# Designing a minibinder for RnfG

The target is the electron transport complex protein RnfG from Pseudomonadota, possibly a single domain of it.

Target sequence: MANFISTYTLKGYNGYIGVLIGIAPDNRQLLGVRVLNHKETPGLGDKIERRVSAWIEDFRGHSLQSRRFQVKKDGGDFDAFTGATITPRAVTELVGKTLQDWQDHQENHHGR

Starting binder sequence: QIIHLPGAQLVLLKSGRTEPVVQLQPIDKNDSPEEKKRKLDNIRKTAEFIVEVMKRQSPEAKGVDSEALEKKVYNQIVEKLVQ

Every structure and outcome here comes from computational prediction, and no binding has been measured.

## Design 1: F49->W

Binder F49, in helix 1, packs against target F4, L20, G32, V33 and R34. What does a larger aromatic ring do here?

Result: Predicted affinity is about the same. Tryptophan keeps these contacts and reaches target G22, while binder K45 loses its hold on target L36. The patch seems to accept either ring. Only improvements are carried forward, so F49 stays.

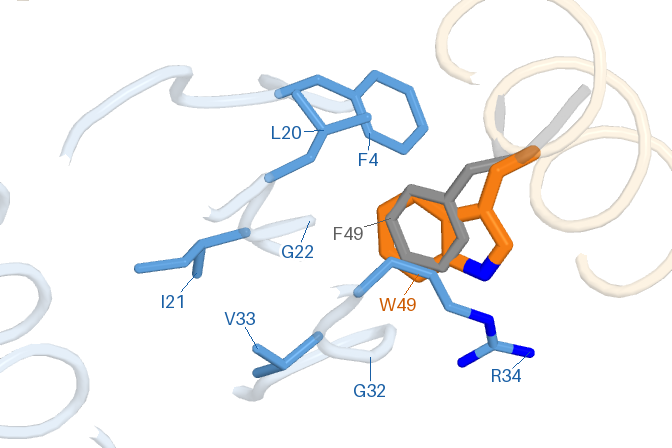
F49->W beside target F4, L20 and G32 to R34, with the old side chain gray, the new one orange and the target blue. The close-ups each come from a single predicted structure, whose polar contacts are dashed; the discussion ignores those that don't recur across predictions.

## Design 2: Q23->L

Binder loop residue Q23 makes a backbone hydrogen bond with target Y16 and touches G18 and L36. How does nonpolar leucine compare?

Result: Predicted affinity holds steady. Leucine adds packing on target V19 and N37 but loses the hydrogen bond, and the two effects may cancel.

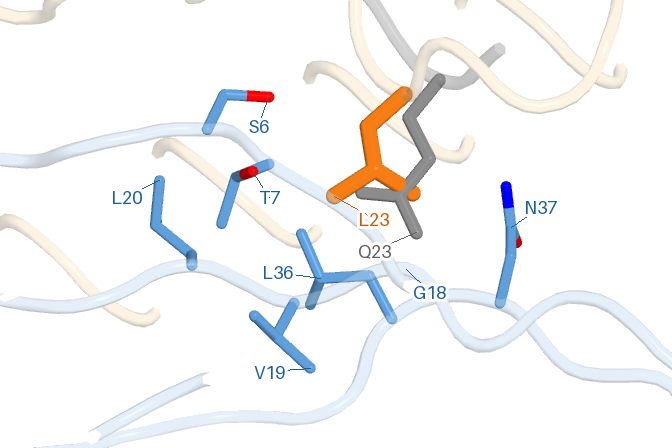
Q23->L with target G18, V19, L36 and N37.

## Design 3: F49->M

What if a flexible methionine replaces the binder's F49 ring on the patch around target F4 and L20?

Result: Predicted affinity decreases. Methionine touches the same residues, and binder E52 gains a salt bridge to target R50. A flat, rigid ring probably covers this surface better than a thin chain does.

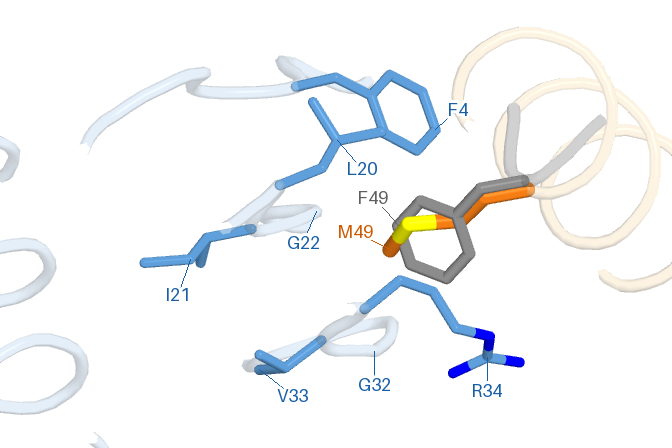
F49->M with target F4, L20 and G32 to R34.

## Design 4: N42->L

Binder N42, in helix 1, only grazes target L36 and N37. What happens with leucine in its place?

Result: Predicted affinity increases, making this the best design so far, and L42 is carried forward. Leucine packs against both residues. It is close to asparagine in size but nonpolar, which likely suits the hydrocarbon side chain of target L36.

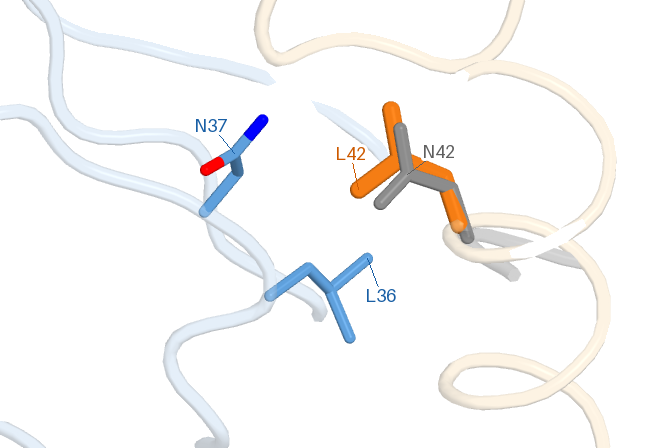
N42->L with target L36 and N37.

## Design 5: L10->M

Binder L10 lies in strand 2, which pairs with the target's first strand, and rests on target F4. How does an unbranched side chain fare?

Result: The model gives a decrease in affinity. Methionine still touches F4, and binder Q9 gains a hydrogen bond to target N3, so the contacts do not explain the loss. Leucine's compact, branched shape may simply fit better.

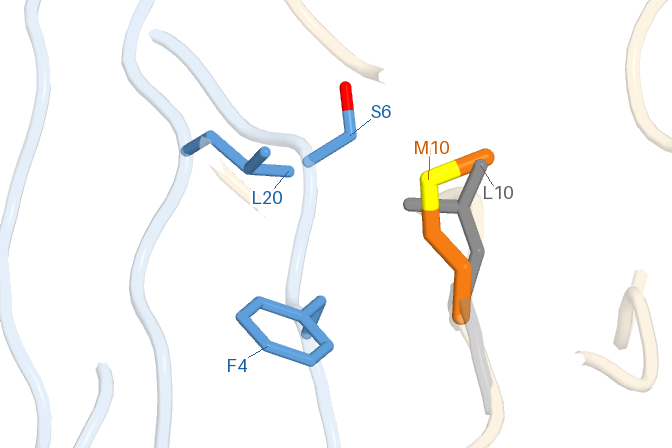
L10->M with target F4, S6 and L20.

## Design 6: V21->M

Binder V21 sits in a loop and packs against target Y16. Does a longer nonpolar side chain make a difference?

Result: Predicted affinity is essentially unchanged. Methionine touches the same tyrosine and finds no new partner, so its extra length apparently goes unused.

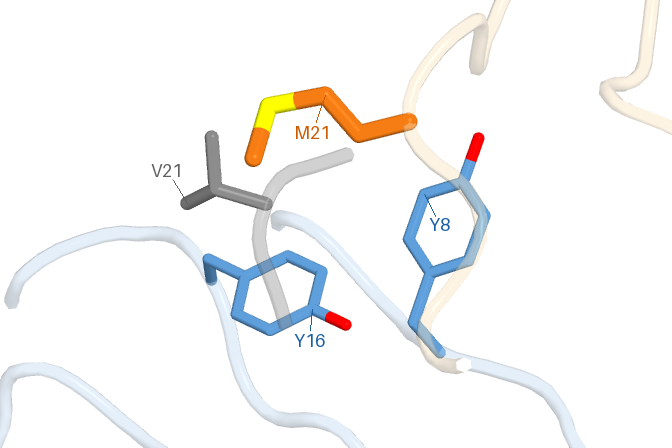
V21->M near target Y8 and Y16, with the old binder laid onto the new pose.

## Design 7: K14->I

Binder loop residue K14 has no steady target contact in the best design so far. What comes of trading its charge for a hydrophobic group?

Result: The substitution is neutral for predicted affinity. Isoleucine also makes no lasting contact, so it probably buries little surface.

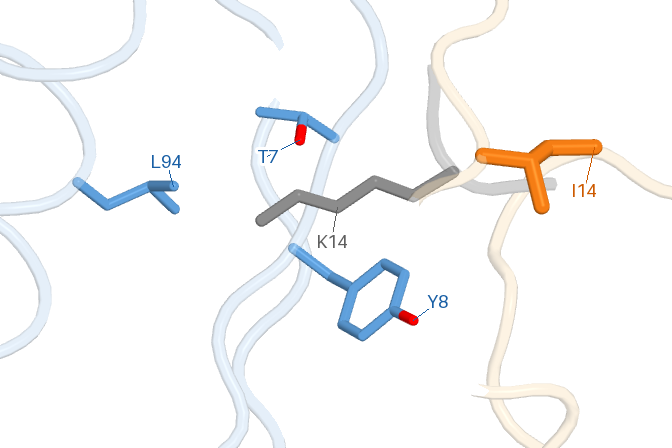
K14->I with target T7, Y8 and L94.

## Design 8: F49->K

Binder F49 covers target F4 and L20 and the stretch from G32 to R34. What does a positively charged lysine do there?

Result: Predicted affinity decreases sharply, and the model cannot place the binder with confidence. Lysine removes the ring and would put a charge on a largely nonpolar patch beside target R34, both plausible reasons for the loss.

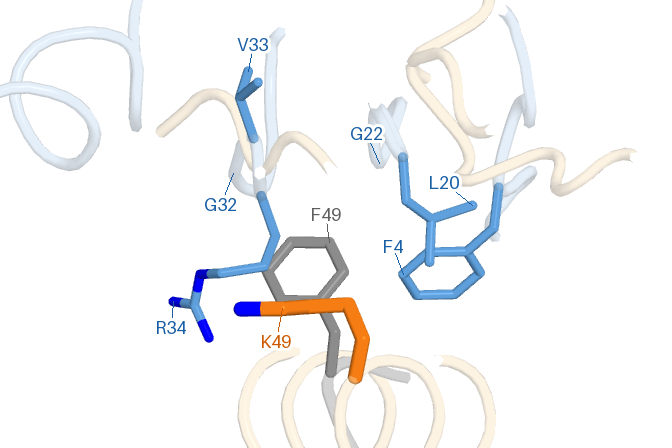
F49->K near target F4, L20 and R34, with the variant laid onto the earlier design's pose.

## Design 9: L10->F

Binder L10 contacts target F4. How does a second aromatic ring at that spot affect the complex?

Result: Affinity is predicted to decrease, even though phenylalanine touches target S6 and L20 as well as F4. The added contacts do not account for this. As with methionine, shape may matter more here than reach.

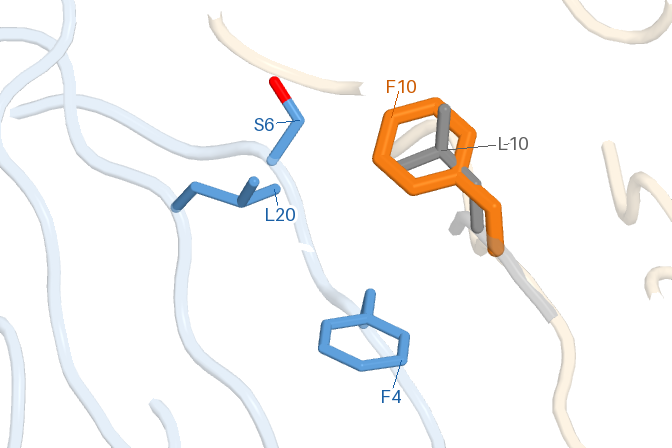
L10->F with target F4, S6 and L20.

## Design 10: F49->Q

What happens when polar but uncharged glutamine takes over from binder F49, next to target F4, L20 and V33?

Result: There is a large decrease in predicted affinity, and no reliable binding arrangement emerges. Charge alone therefore seems unable to explain the lysine result. Together, the variants suggest that position 49 needs a nonpolar side chain, preferably aromatic.

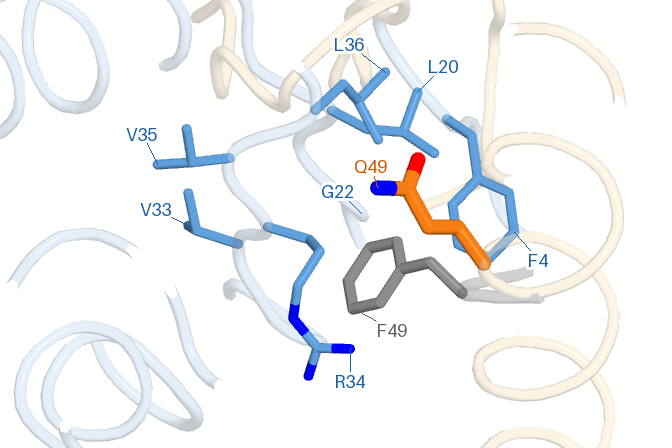
F49->Q near target F4, L20 and V33, with the variant laid onto the earlier design's pose.

## Design 11: E35->L

Binder E35, in helix 1, makes no steady contact with the target. What does replacing this acid with leucine do?

Result: Predicted affinity increases, and L35 joins L42 in the best design so far. Leucine makes no steady target contact either, but the binder's loop settles differently: P20 packs on target Y16, V22 packs on target Y8, and V21 forms a backbone hydrogen bond with target N37. Binder L42 loses contact with N37. The benefit is probably indirect, perhaps through the binder's own fold.

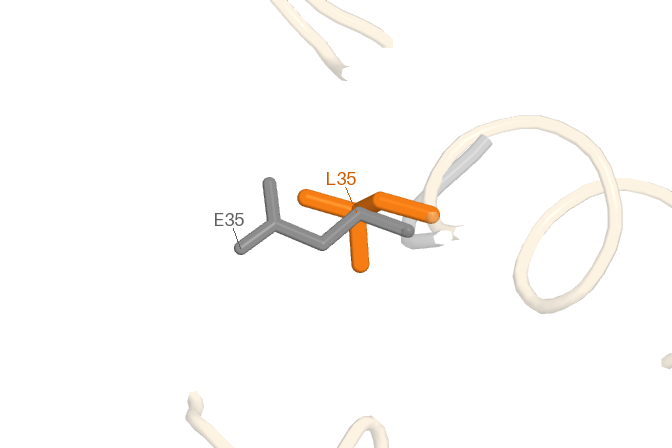
E35->L, with no target residue close enough to draw.

## Design 12: Q25->S

Binder loop residue Q25 has no lasting target partner. Does shortening it to serine matter?

Result: Predicted affinity stays level. Serine has no steady partner either. Binder residues 20 to 22 reshuffle their contacts with target Y8, Y16 and N37, suggesting that this loop has several comparable arrangements.

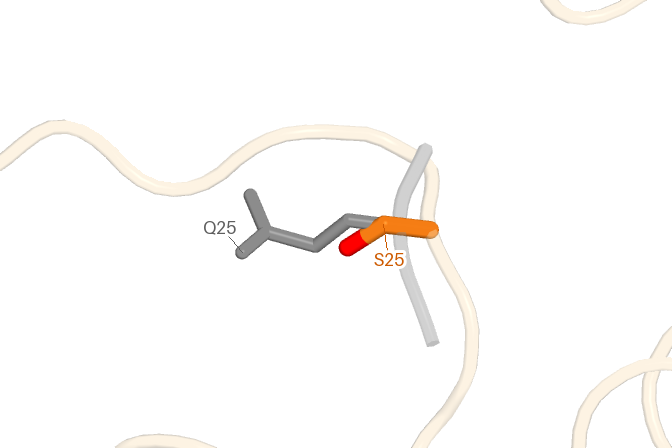
Q25->S, with no target residue close enough to draw.

## Design 13: L13->P

In the best design so far, binder L13, in the loop after strand 2, packs on target I5 and T7 and forms a backbone hydrogen bond with S6. What is the effect of proline, which has no backbone NH?

Result: Little changes in predicted affinity. Proline only packs on S6, and binder K14 loses target Y8. However, binder G7 gains a backbone hydrogen bond with target A2, which may compensate at the other end of the strand.

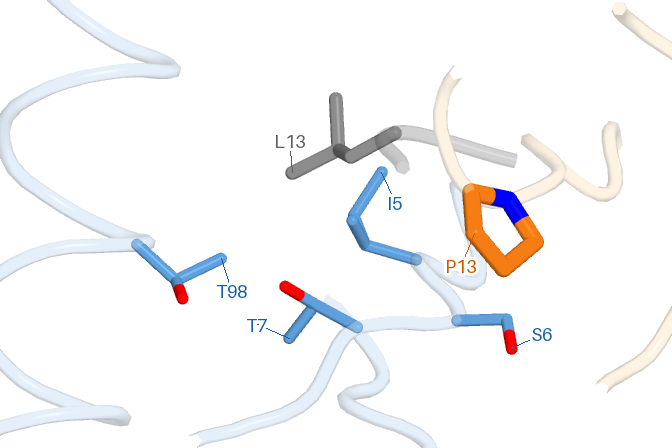
L13->P with target I5, S6 and T7.

## Design 14: K62->R

Binder K62, in helix 2, has no steady target contact. What follows from exchanging one positive side chain for another?

Result: The predicted affinity is much as before. Arginine keeps the charge and also stays clear of the target, so a neutral outcome is unsurprising.

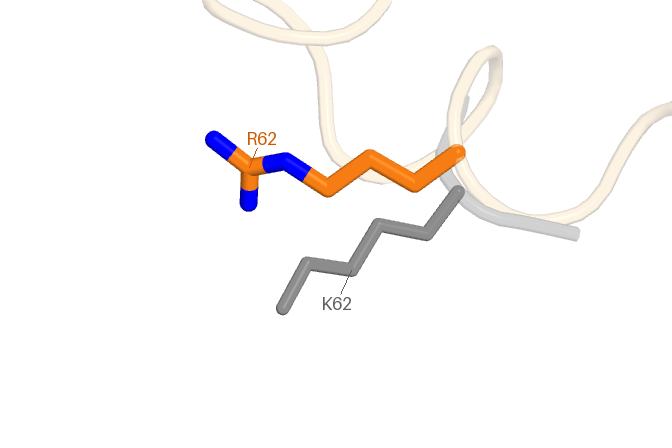
K62->R, with no target residue close enough to draw.

## Design 15: E52->R

Binder E52, in helix 1, forms a salt bridge with target R34 but also lies near the like-charged target E57. What does reversing its charge do?

Result: A steep decrease in affinity is predicted. The binder adopts a different pose, in which R52 has no steady target contact. Losing the salt bridge and facing the positive R34 likely outweigh any attraction to E57.

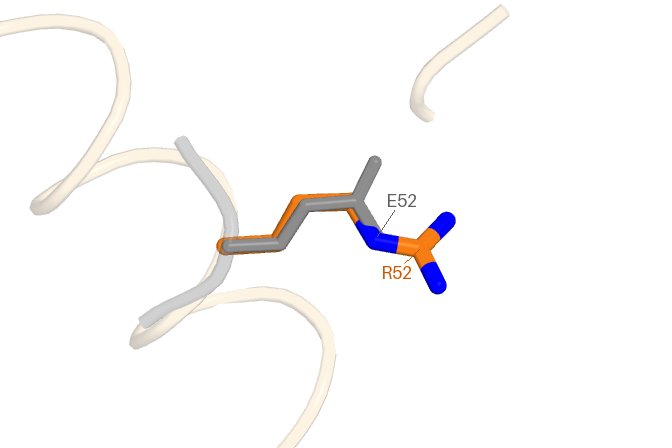
E52->R, with the old binder laid onto the new pose and no target residue close enough to draw.

## Design 16: L10->P

Binder L10 packs on target F4 from between Q9 and V11, whose backbones bond to the target's strand. How does proline behave at this position?

Result: Predicted affinity decreases greatly, and the pose shifts. Proline makes no steady target contact, binder A8 leaves target F4, and binder Q9 loses both its packing on target M1 and its backbone bond to A2. Proline's constrained backbone probably distorts the paired strand, on top of the loss of leucine's fit.

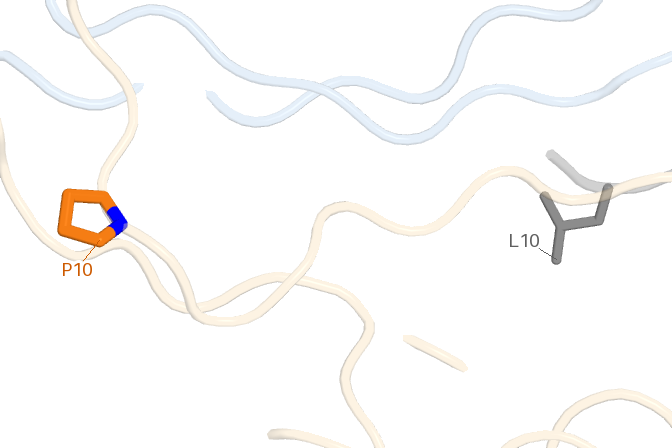
L10->P, with the old binder laid onto the new pose and no target residue close enough to draw.

## Design 17: K14->E

In the best design so far, binder K14 now packs on target Y8 and hydrogen-bonds to its backbone. What happens with a negative charge here?

Result: No clear change in affinity is predicted. Glutamate keeps the packing but loses the hydrogen bond, while binder L42 and K45 pick up contacts with target N37 and L36, respectively. With isoleucine also neutral earlier, position 14 seems indifferent to charge.

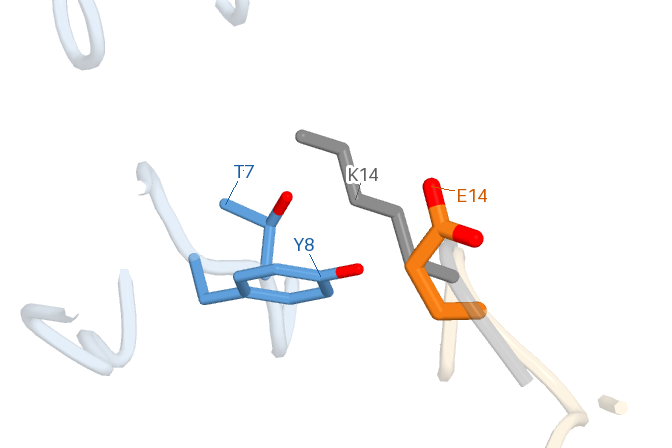
K14->E with target T7 and Y8.

## The final design and what RnfG favors

The best design overall is design 11, which carries E35->L/N42->L and has higher predicted affinity than the starting binder.

Final sequence: QIIHLPGAQLVLLKSGRTEPVVQLQPIDKNDSPELKKRKLDLIRKTAEFIVEVMKRQSPEAKGVDSEALEKKVYNQIVEKLVQ

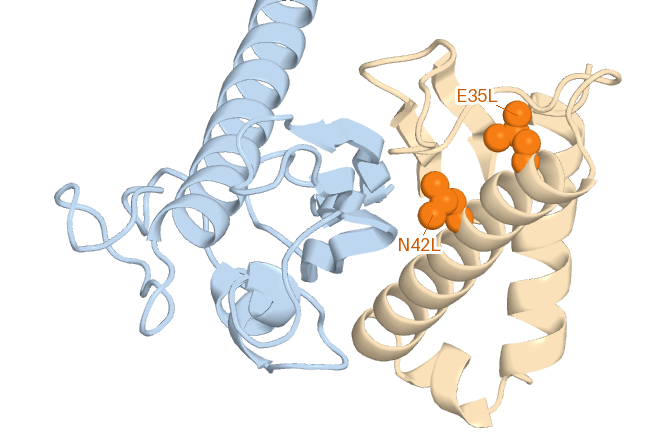
The final complex, with the target pale blue, the binder pale orange and the substituted side chains as orange spheres.

The predictions favor a binder that pairs a strand with the target's first strand and lays a helix across the neighboring nonpolar surface. Binder Q9 and V11 supply backbone hydrogen bonds to target A2, F4 and S6. Between them, leucine is preferred at position 10, against target F4, over methionine, phenylalanine and especially proline.

On helix 1, the predictions favor an aromatic ring at position 49 over target F4 and L20, glutamate at 52 opposite target R34, and leucine at 42 against target L36. Leucine at 35 also helps, apparently indirectly. Binder positions 13, 14, 21, 23, 25 and 62 tolerate the substitutions tried without gaining from them.

The changes to avoid, by these predictions, are a polar or charged side chain at 49, a positive charge at 52 and proline within the paired strand.